Mutating a nanobody against pyridoxamine 5'-phosphate oxidase

The most distinctive residue at this site was a tryptophan in a target loop, just past the end of a strand, where the nanobody's CDR1, CDR3 and framework all met. The target was pyridoxamine 5'-phosphate oxidase from Microbacteriaceae. None of these binders was made or assayed, so every structure and binding effect here is a prediction.

Target sequence: MRHGWITTLRRDGSPRTSRVWFVESGGGIWLATAEANRKVADIRRDARSTFAIEGCHGAQAMTASIEPIDSELGVLASFKRDYDGWDAADSAVDGPRVLIRLTPASHVSL

Starting nanobody (VHH): EVQLQASGGGFVQPGGSLRLSCAASGSLSRLNMVGWFRQAPGKEREFVSAISTRSSGISYYADSVKGRFTISRDNSKNTVYLQMNSLRAEDTATYYCAPITHSDDADDVPYWGQGTQVTVSS

Co-folded model of the target and the binder:
């Protein structure tokens, strides 16, 4: 199981940093989280983000977007494969979930 | 919803050991993972360790406790344990156990039970 660090922006512009589960798919990084979580509200307000894969160097500037939990069935399958059979869409404990899609920011050197 | 109750805290000298218990009110298999978190006075609640409640029993640790703490479970008792060895003053905190649903960030924990105090002092 791998971890990464997402940074989103609070209303006052200060960083919120979270250690998260993630998968890579289609050139992007994907997280699943409860829609009620504060990082979702941050992203809806301001799409600027960073992501750092644990054990790798440096955070990368990213653009974050909120996607419906069922918009990418391959992402859900990847979570099940990589996270001990985890059902990323399961809402029983923490309510409805969404996907966060992270893509490199448009000005980031590749 | 499965309630999680931490217990087993106490006072211990540096280098000592304690074993914490996390008792579930129902079947652990209804959860994905159970995690231990801790909060020292004036600090944010931080991740310590997690264990899968599934057959694989996959577990992992924060770097600060790796090699000193061991998480385990007993599904027949619906209980998760944290064996804490080589305790240090910086391990002093209130310890909580909680469900981990999609991340090990304390802000993503859906609900908290009462914690148990661990105090490491000479």
């Amino acid at each position: 199981m791998r971890h990464g660090w997402i940074t989103t922006l609070r209303r006052d512009g200060s960083p919120r940093t979270s250690r998260v589960w993630f998968v890579e798919s289609g050139g992007g990084i994907w997280l699943a989280t409860a829609e009620a979580n504060r990082k979702v509200a941050d992203i809806r307000r301001d799409a600027r983000s960073t992501f750092a894969i644990e054990g790798c160097h440096g955070a990368q500037a990213m653009t974050a977007s909120i996607e419906p939990i069922d918009s990418e069935l391959g992402v859900l399958a990847s979570f099940k494969r990589d996270y001990d059979g985890w059902d990323a869409a399961d809402s029983a404990v923490d309510g409805p979930r969404v996907l966060i899609r992270l893509t490199p920011a448009s000005h980031v050197s590749l | 919803e499965v309630q999680l109750q931490a217990s087993g805290g106490g006072f211990v000298q540096p280098g000592g050991s304690l074993r914490l218990s996390c008792a579930a009110s129902g079947s652990l298999s209804r959860l994905n993972m159970v995690g231990w978190f801790r909060q020292a006075p004036g600090k944010e609640r931080e991740f310590v360790s997690a264990i899968s409640t599934r057959s694989s029993g996959i577990s992992y640790y924060a770097d600060s406790v790796k090699g000193r703490f061991t998480i385990s479970r007993d599904n027949s008792k619906n209980t998760v344990y944290l064996q804490m060895n080589s305790l240090r003053a910086e391990d002093t905190a209130t310890y909580y156990c909680a469900p981990i649903t999609h991340s090990d960030d304390a802000d993503d924990v859906p609900y908290w039970g009462q914690g148990t105090q661990v105090t490491v002092s000479s």

Numbering runs sequentially along each chain, with no antibody scheme, which makes that tryptophan W21. At the start, the binder's CDR2 hydrogen bonded to target D84, its CDR1 touched target M1, W21 and W86, and its CDR3 ran along target S18 to W21 while also reaching N37, K39, V93 and D94. Each mutant was built on, and compared with, the best design so far, which I call the incumbent.

1. Introduce D104L in CDR3 and what you got was no real shift in predicted binding. The aspartate had hydrogen bonded to target H3 and formed a salt bridge with target R19. Leucine packed against both and made a backbone hydrogen bond with R19, while binder R30 gained a salt bridge to target D90 and a few other contacts lapsed. The trades apparently cancelled, and the starting design remained the incumbent.

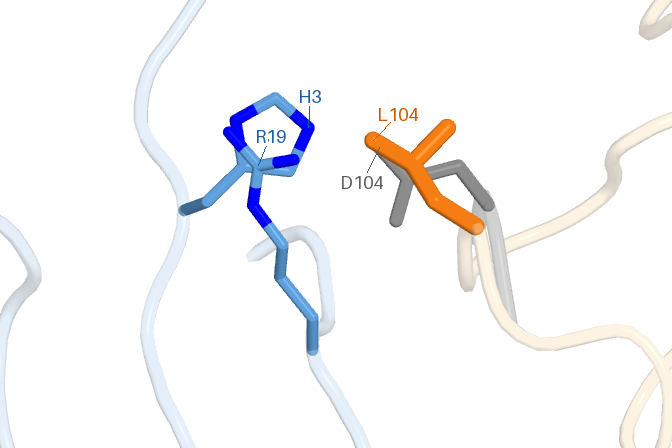
D104L beside target H3 and R19, with the old side chain in gray, the new one in orange and target residues in blue. Throughout, dashed lines are the polar contacts of just the one model drawn; the description keeps to bonds found in a majority of the models.

2. I'd call R30I/H102F a predicted winner for binding the target. In CDR3, histidine had packed on target A32, T33, A34 and W86 and hydrogen bonded to T33, N37 and D94. Phenylalanine instead lay among target W21, F79, Y83, W86 and A88, a largely aromatic patch suited to a nonpolar ring, and its backbone bonded to that of W21. In CDR1, R30 had held no steady contact, and I30 only grazed target V93. This mutant alone couldn't divide the credit, and both mutations went into the new incumbent.

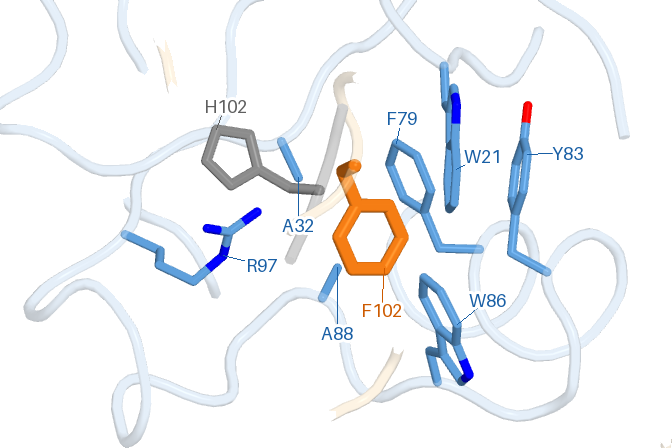
H102F with target W21, A32, F79, Y83, W86, A88 and R97.

3. In this model, F102Y/S103R appeared to leave the binder far worse at binding the target. It added a hydroxyl to the ring in the aromatic patch and put a long, charged side chain where serine had hydrogen bonded to the backbone of target R19. No reliable pose emerged, so either mutation could have been responsible.

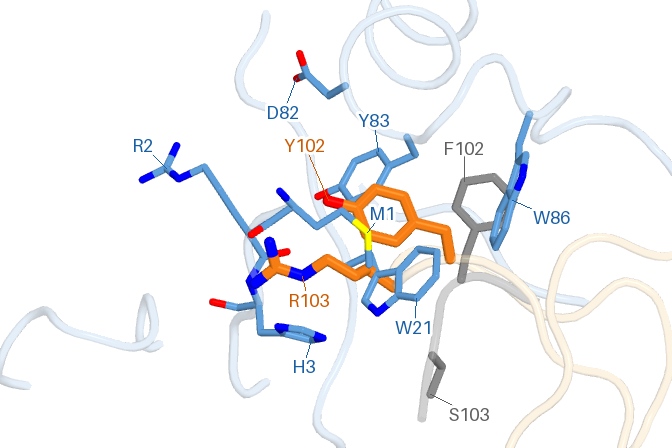
F102Y/S103R laid onto the earlier design's pose, near target H3, W21, Y83 and W86.

4. What S103F did, basically, was sharply reduce predicted binding. Phenylalanine has no hydroxyl to replace serine's bond to the target R19 backbone, and it needs much more room. The complex couldn't be placed with confidence, so crowding against that strand is only my inference.

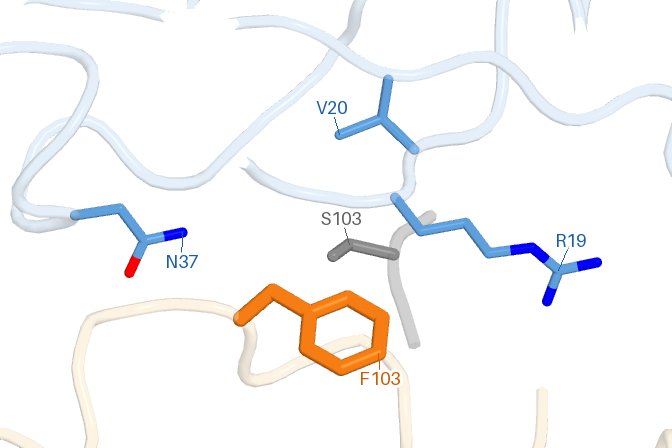
S103F laid onto the earlier design's pose, with target R19, V20 and N37.

5. Introduce S103G/D107L and what you got was a steep decline in modelled binding. Glycine removed the side chain that bonded to target R19, and leucine removed the charge that had paired with target R38 in the incumbent. With both CDR3 changes made together and no trustworthy structure, their costs couldn't be separated.

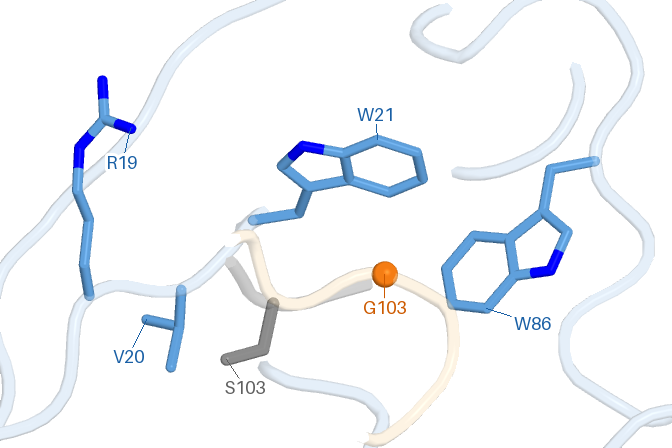
S103G with target R19, V20, W21 and W86.

6. I'd call D108A a heavy loser for predicted binding. This CDR3 aspartate had rested against target N37 and formed a salt bridge with target K39, whereas alanine just brushed N37. Gains elsewhere, including a backbone hydrogen bond from binder T101 to target W86, didn't compensate. The position seemed to need a polar group able to reach those partners.

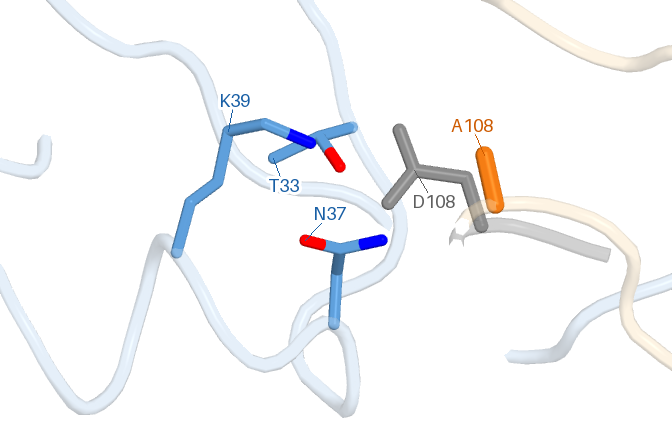
D108A with target T33, N37 and K39.

7. In this model, S103N appeared to leave the binder worse at binding the target. Asparagine packed against target V20 but lost the hydrogen bond to the R19 backbone. Binder I100 also came off target W21, and binder D107 off target R38. Polarity alone evidently wasn't enough, and serine's short reach probably mattered too.

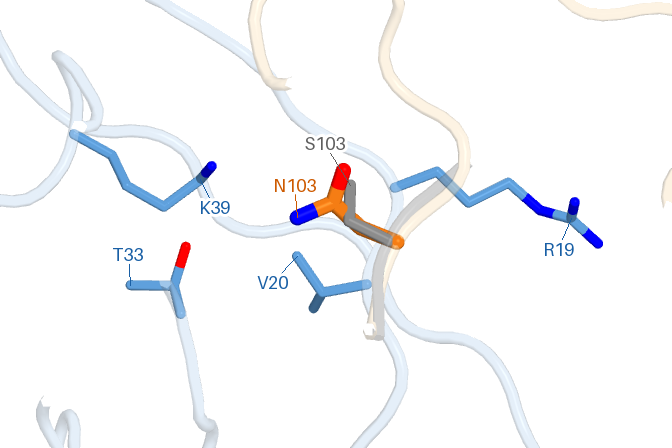
S103N with target R19, V20, T33 and K39.

8. What F102L did, basically, was reduce computed binding. Leucine kept the backbone bond with target W21, but its side chain left the aromatic patch for target V20, L31 and T33. The salt bridge from binder D107 to target R38 also went. My reading is that a smaller, branched hydrophobe filled the space less well than a flat ring.

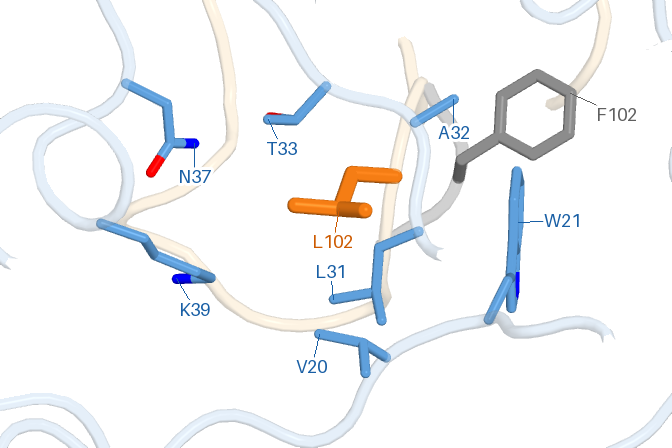
F102L among target V20, W21, L31 and T33.

9. Introduce S103R/P110E and what you got was a large drop in predicted binding, with no dependable pose. Binder P110 had leaned on target D94, so glutamate may have brought like charges together while loosening CDR3. But the serine bonded to target R19 was gone too, so P110E couldn't be judged on its own.

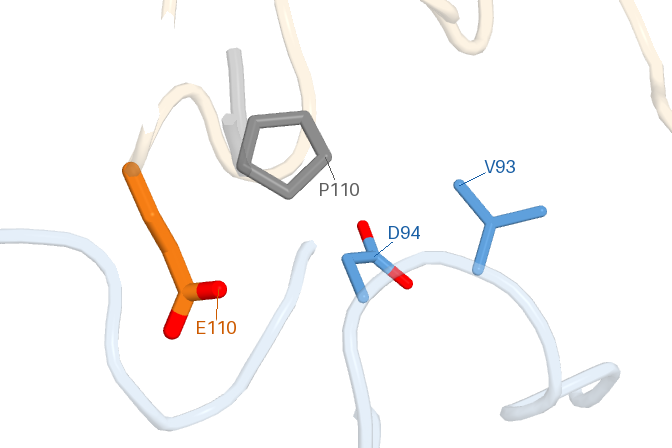
P110E laid onto the earlier design's pose, beside target V93 and D94.

10. I'd call D107P a loser for modelled binding, by a wide margin. The aspartate had formed a salt bridge with target R38. Proline has no charge, lacks a backbone NH and restricts the shape of a loop. The binding mode was left uncertain, so I couldn't tell lost charge from a distorted CDR3.

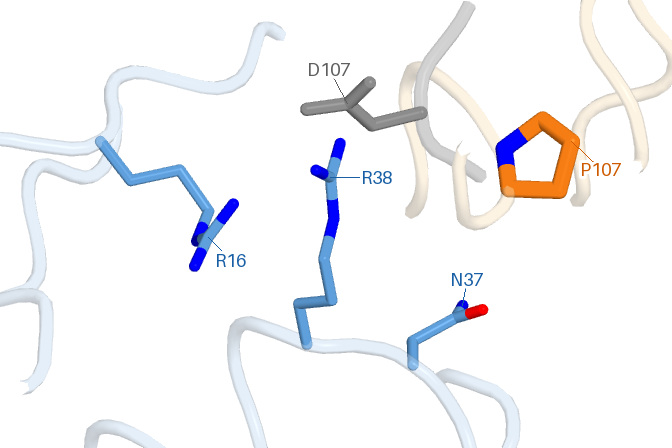
D107P with target R16, N37 and R38.

11. In this model, S56D/S103G appeared to leave the binder much worse at binding the target. S56 in CDR2 had hydrogen bonded to target D84, which another aspartate would tend to repel. Glycine again removed the hydroxyl that held the target R19 backbone. Both were plausible causes, but there was no convincing pose to check.

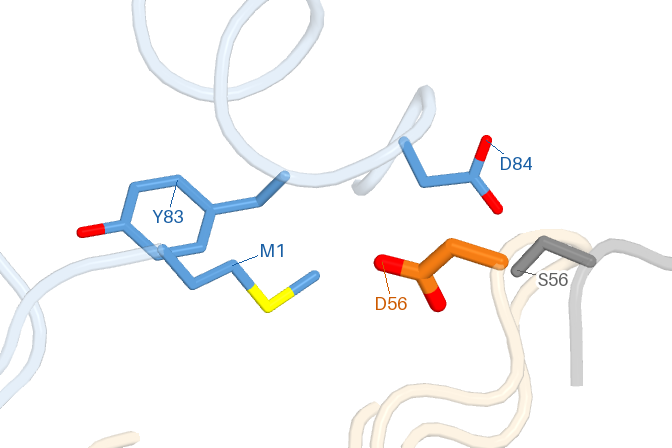
S56D with target M1, Y83 and D84.

12. What D108N did, basically, was boost predicted binding. Asparagine exchanged the salt bridge with target K39 for hydrogen bonds to target S18, N37 and K39. An amide both donates and accepts, which may have suited this mixed polar patch better than a carboxylate. Binder G57 gained a backbone bond to target D84, while binder D105 lost its bond to target S18 and binder D107 its bridge to target R38. This became the incumbent, and its F102 now packed against target V20, T33, N37 and K39.

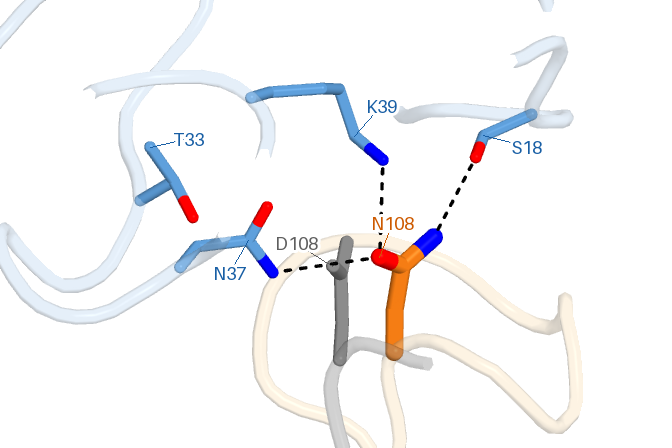
D108N with target S18, T33, N37 and K39.

13. Introduce R54K/F102K and what you got was a severe decline in expected binding. R54 in CDR2 had packed against target D84, and lysine at least preserved its charge. The swap at binder position 102 was more drastic, putting a positive charge where a ring had touched target V20 and K39. I suspect that one, but neither was tried alone and the pose was unresolved.

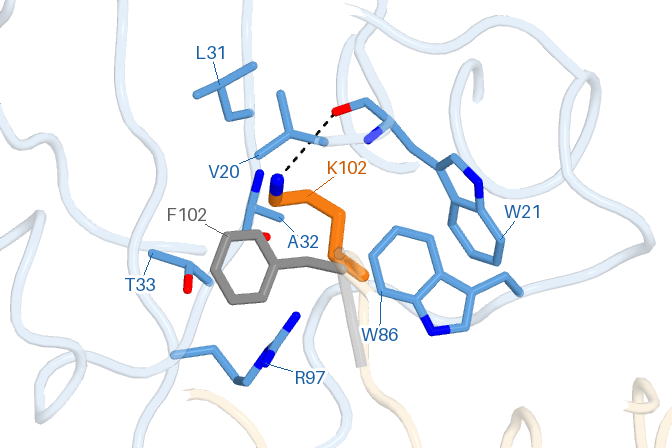
F102K with target V20, W21, T33, W86 and R97.

14. I'd call D104Q a big loser for predicted binding. The aspartate had packed against target R19 and paired with its charge, and the glutamine mutant gave no credible pose. Losing the salt bridge couldn't be the whole story, since leucine had been tolerated in the starting design. Perhaps leucine's packing compensated, or perhaps the later incumbent relied more on the charge.

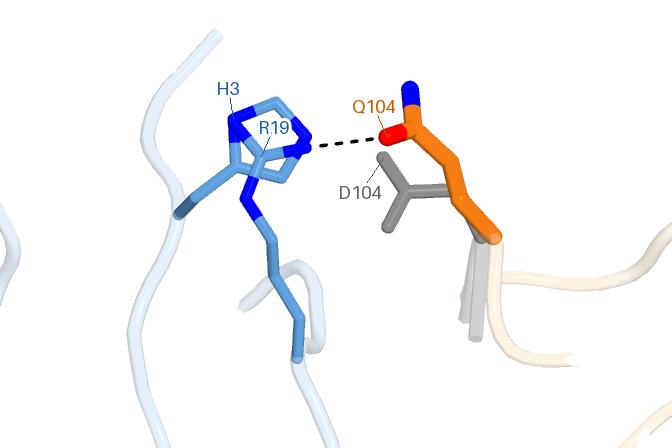
D104Q beside target H3 and R19.

15. In this model, S52A/S103N appeared to leave the binder far worse at binding, without a reliable structure. Alanine removed a CDR2 hydroxyl that had bonded to target D84, and asparagine replaced the serine lying against target R19 and V20. S103N had already hurt alone, though in an earlier incumbent, so the larger loss couldn't safely be pinned on S52A.

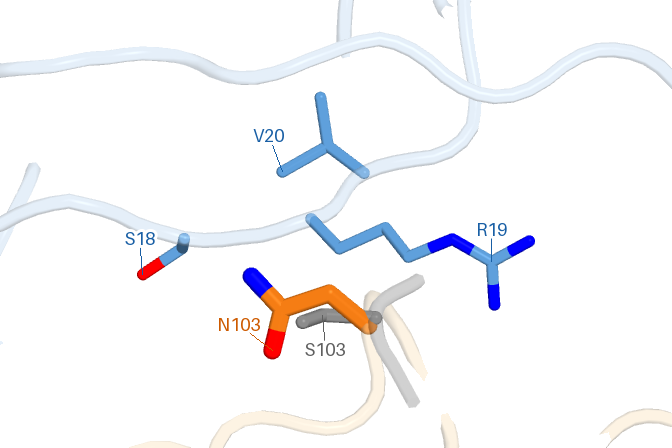
S103N with target S18, R19 and V20.

16. What I58N/N108Y did, basically, was greatly reduce computed binding. In CDR2, a polar residue replaced the isoleucine touching target M1 and D84. In CDR3, a bulky ring replaced the amide bonded to target S18, N37 and K39. Tyrosine may not have fitted that network, but the pose was too uncertain to show it, and I58N could also have contributed.

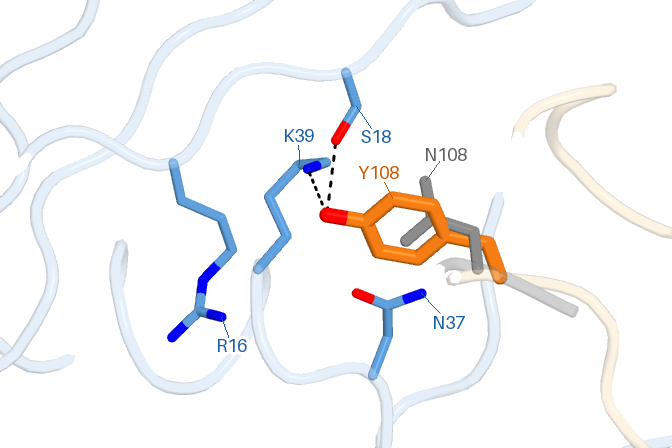
N108Y with target R16, S18, N37 and K39.

17. Introduce S52R and what you got was essentially no shift in predicted binding. Serine had already touched and hydrogen bonded to target D84. Arginine formed a salt bridge with it, bonded to its backbone and reached target W86, while binder S55 gained a bond to D84 and binder G57 lost one. The cost of ordering and desolvating a long side chain may have offset the gains. The incumbent kept its serine.

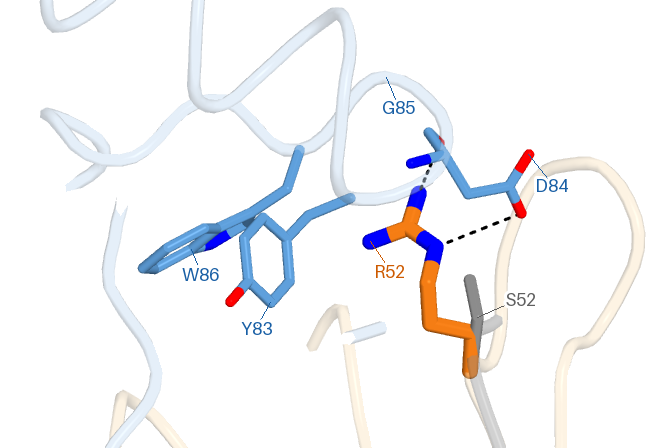
S52R with target Y83, D84, G85 and W86.

18. I'd call N32F a winner for modelled binding. This CDR1 asparagine had touched only target W86, whereas phenylalanine packed against target W21, Y83, D84 and W86. It probably helped by covering aromatic surface that binder F102 no longer occupied. Binder L31 also picked up target V93, although CDR2 gave up some contact with target D84 and M1. N32F was carried into the new incumbent.

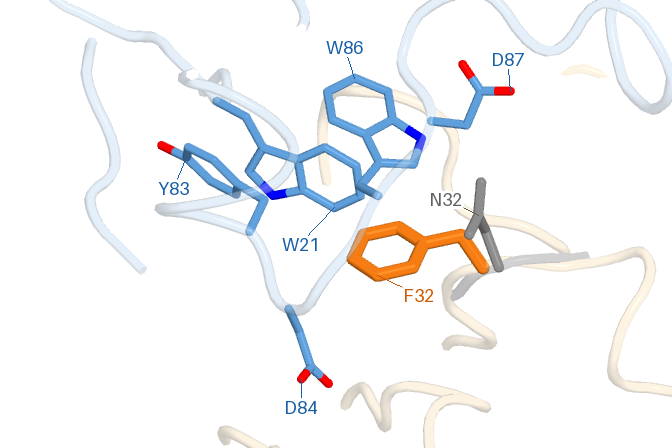
N32F with target W21, Y83, D84, W86 and D87.

19. In this model, F102H appeared to leave the binder worse at binding the target. The restored histidine hydrogen bonded to target T33 and D94 and packed against T33 and W86. It lost phenylalanine's contacts with target V20, N37 and K39, along with the backbone bond to W21. This reversion isolated position 102 and suggested that, in this background, those interactions outweighed histidine's polar bonds. The incumbent kept F102.

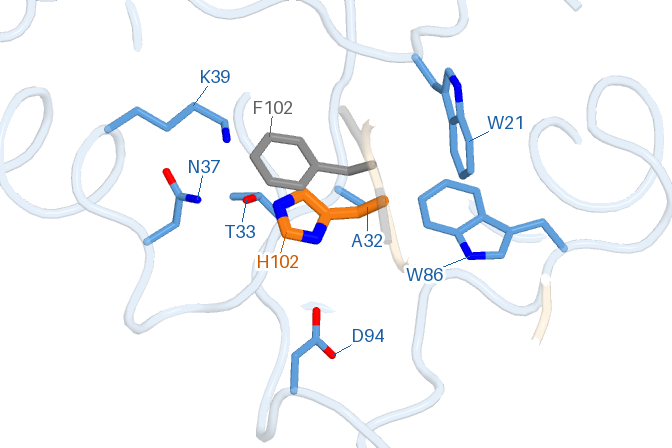
F102H with target W21, T33, N37, K39, W86 and D94.

The best design overall was mutant 18, carrying R30I/N32F/H102F/D108N. It was predicted to bind far better than the starting nanobody, and its interface was modelled with confidence.

Final sequence: EVQLQASGGGFVQPGGSLRLSCAASGSLSILFMVGWFRQAPGKEREFVSAISTRSSGISYYADSVKGRFTISRDNSKNTVYLQMNSLRAEDTATYYCAPITFSDDADNVPYWGQGTQVTVSS

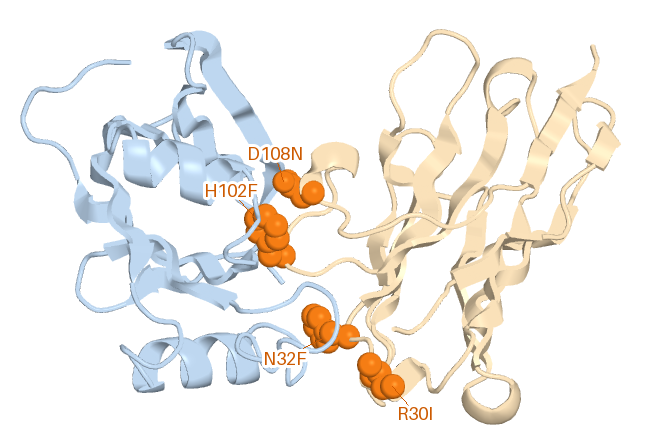
The whole final complex, with the target in pale blue, the binder in pale orange and the side chains that differ from the start as orange spheres.

As for what this target wants, the predictions favored nonpolar aromatic rings on the binder near target W21. Phenylalanine at binder position 32 covered target W21, Y83 and W86. Phenylalanine at binder position 102 packed by target V20 and T33, with its backbone bonded to W21, and it beat both leucine and histidine. R30I was never assessed alone, so its value stayed unknown.

Further along CDR3, the predictions favored compact polar side chains: serine at 103 for the target R19 backbone, aspartate at 104 for that arginine's charge, and asparagine at 108 for target S18, N37 and K39. In CDR2 they were consistent with keeping hydrogen bond donors facing target D84, with serine and arginine about equal at binder position 52.

The binder changes they argued against were a larger residue at 103, glutamine at 104, proline at 107 and alanine at 108. Every mutant that replaced S103 was predicted to bind worse, so I'd leave that serine alone. I'd also be wary of a charge at 102, bulk at 108, or an acid facing target D84 or D94, although those appeared only in paired mutations.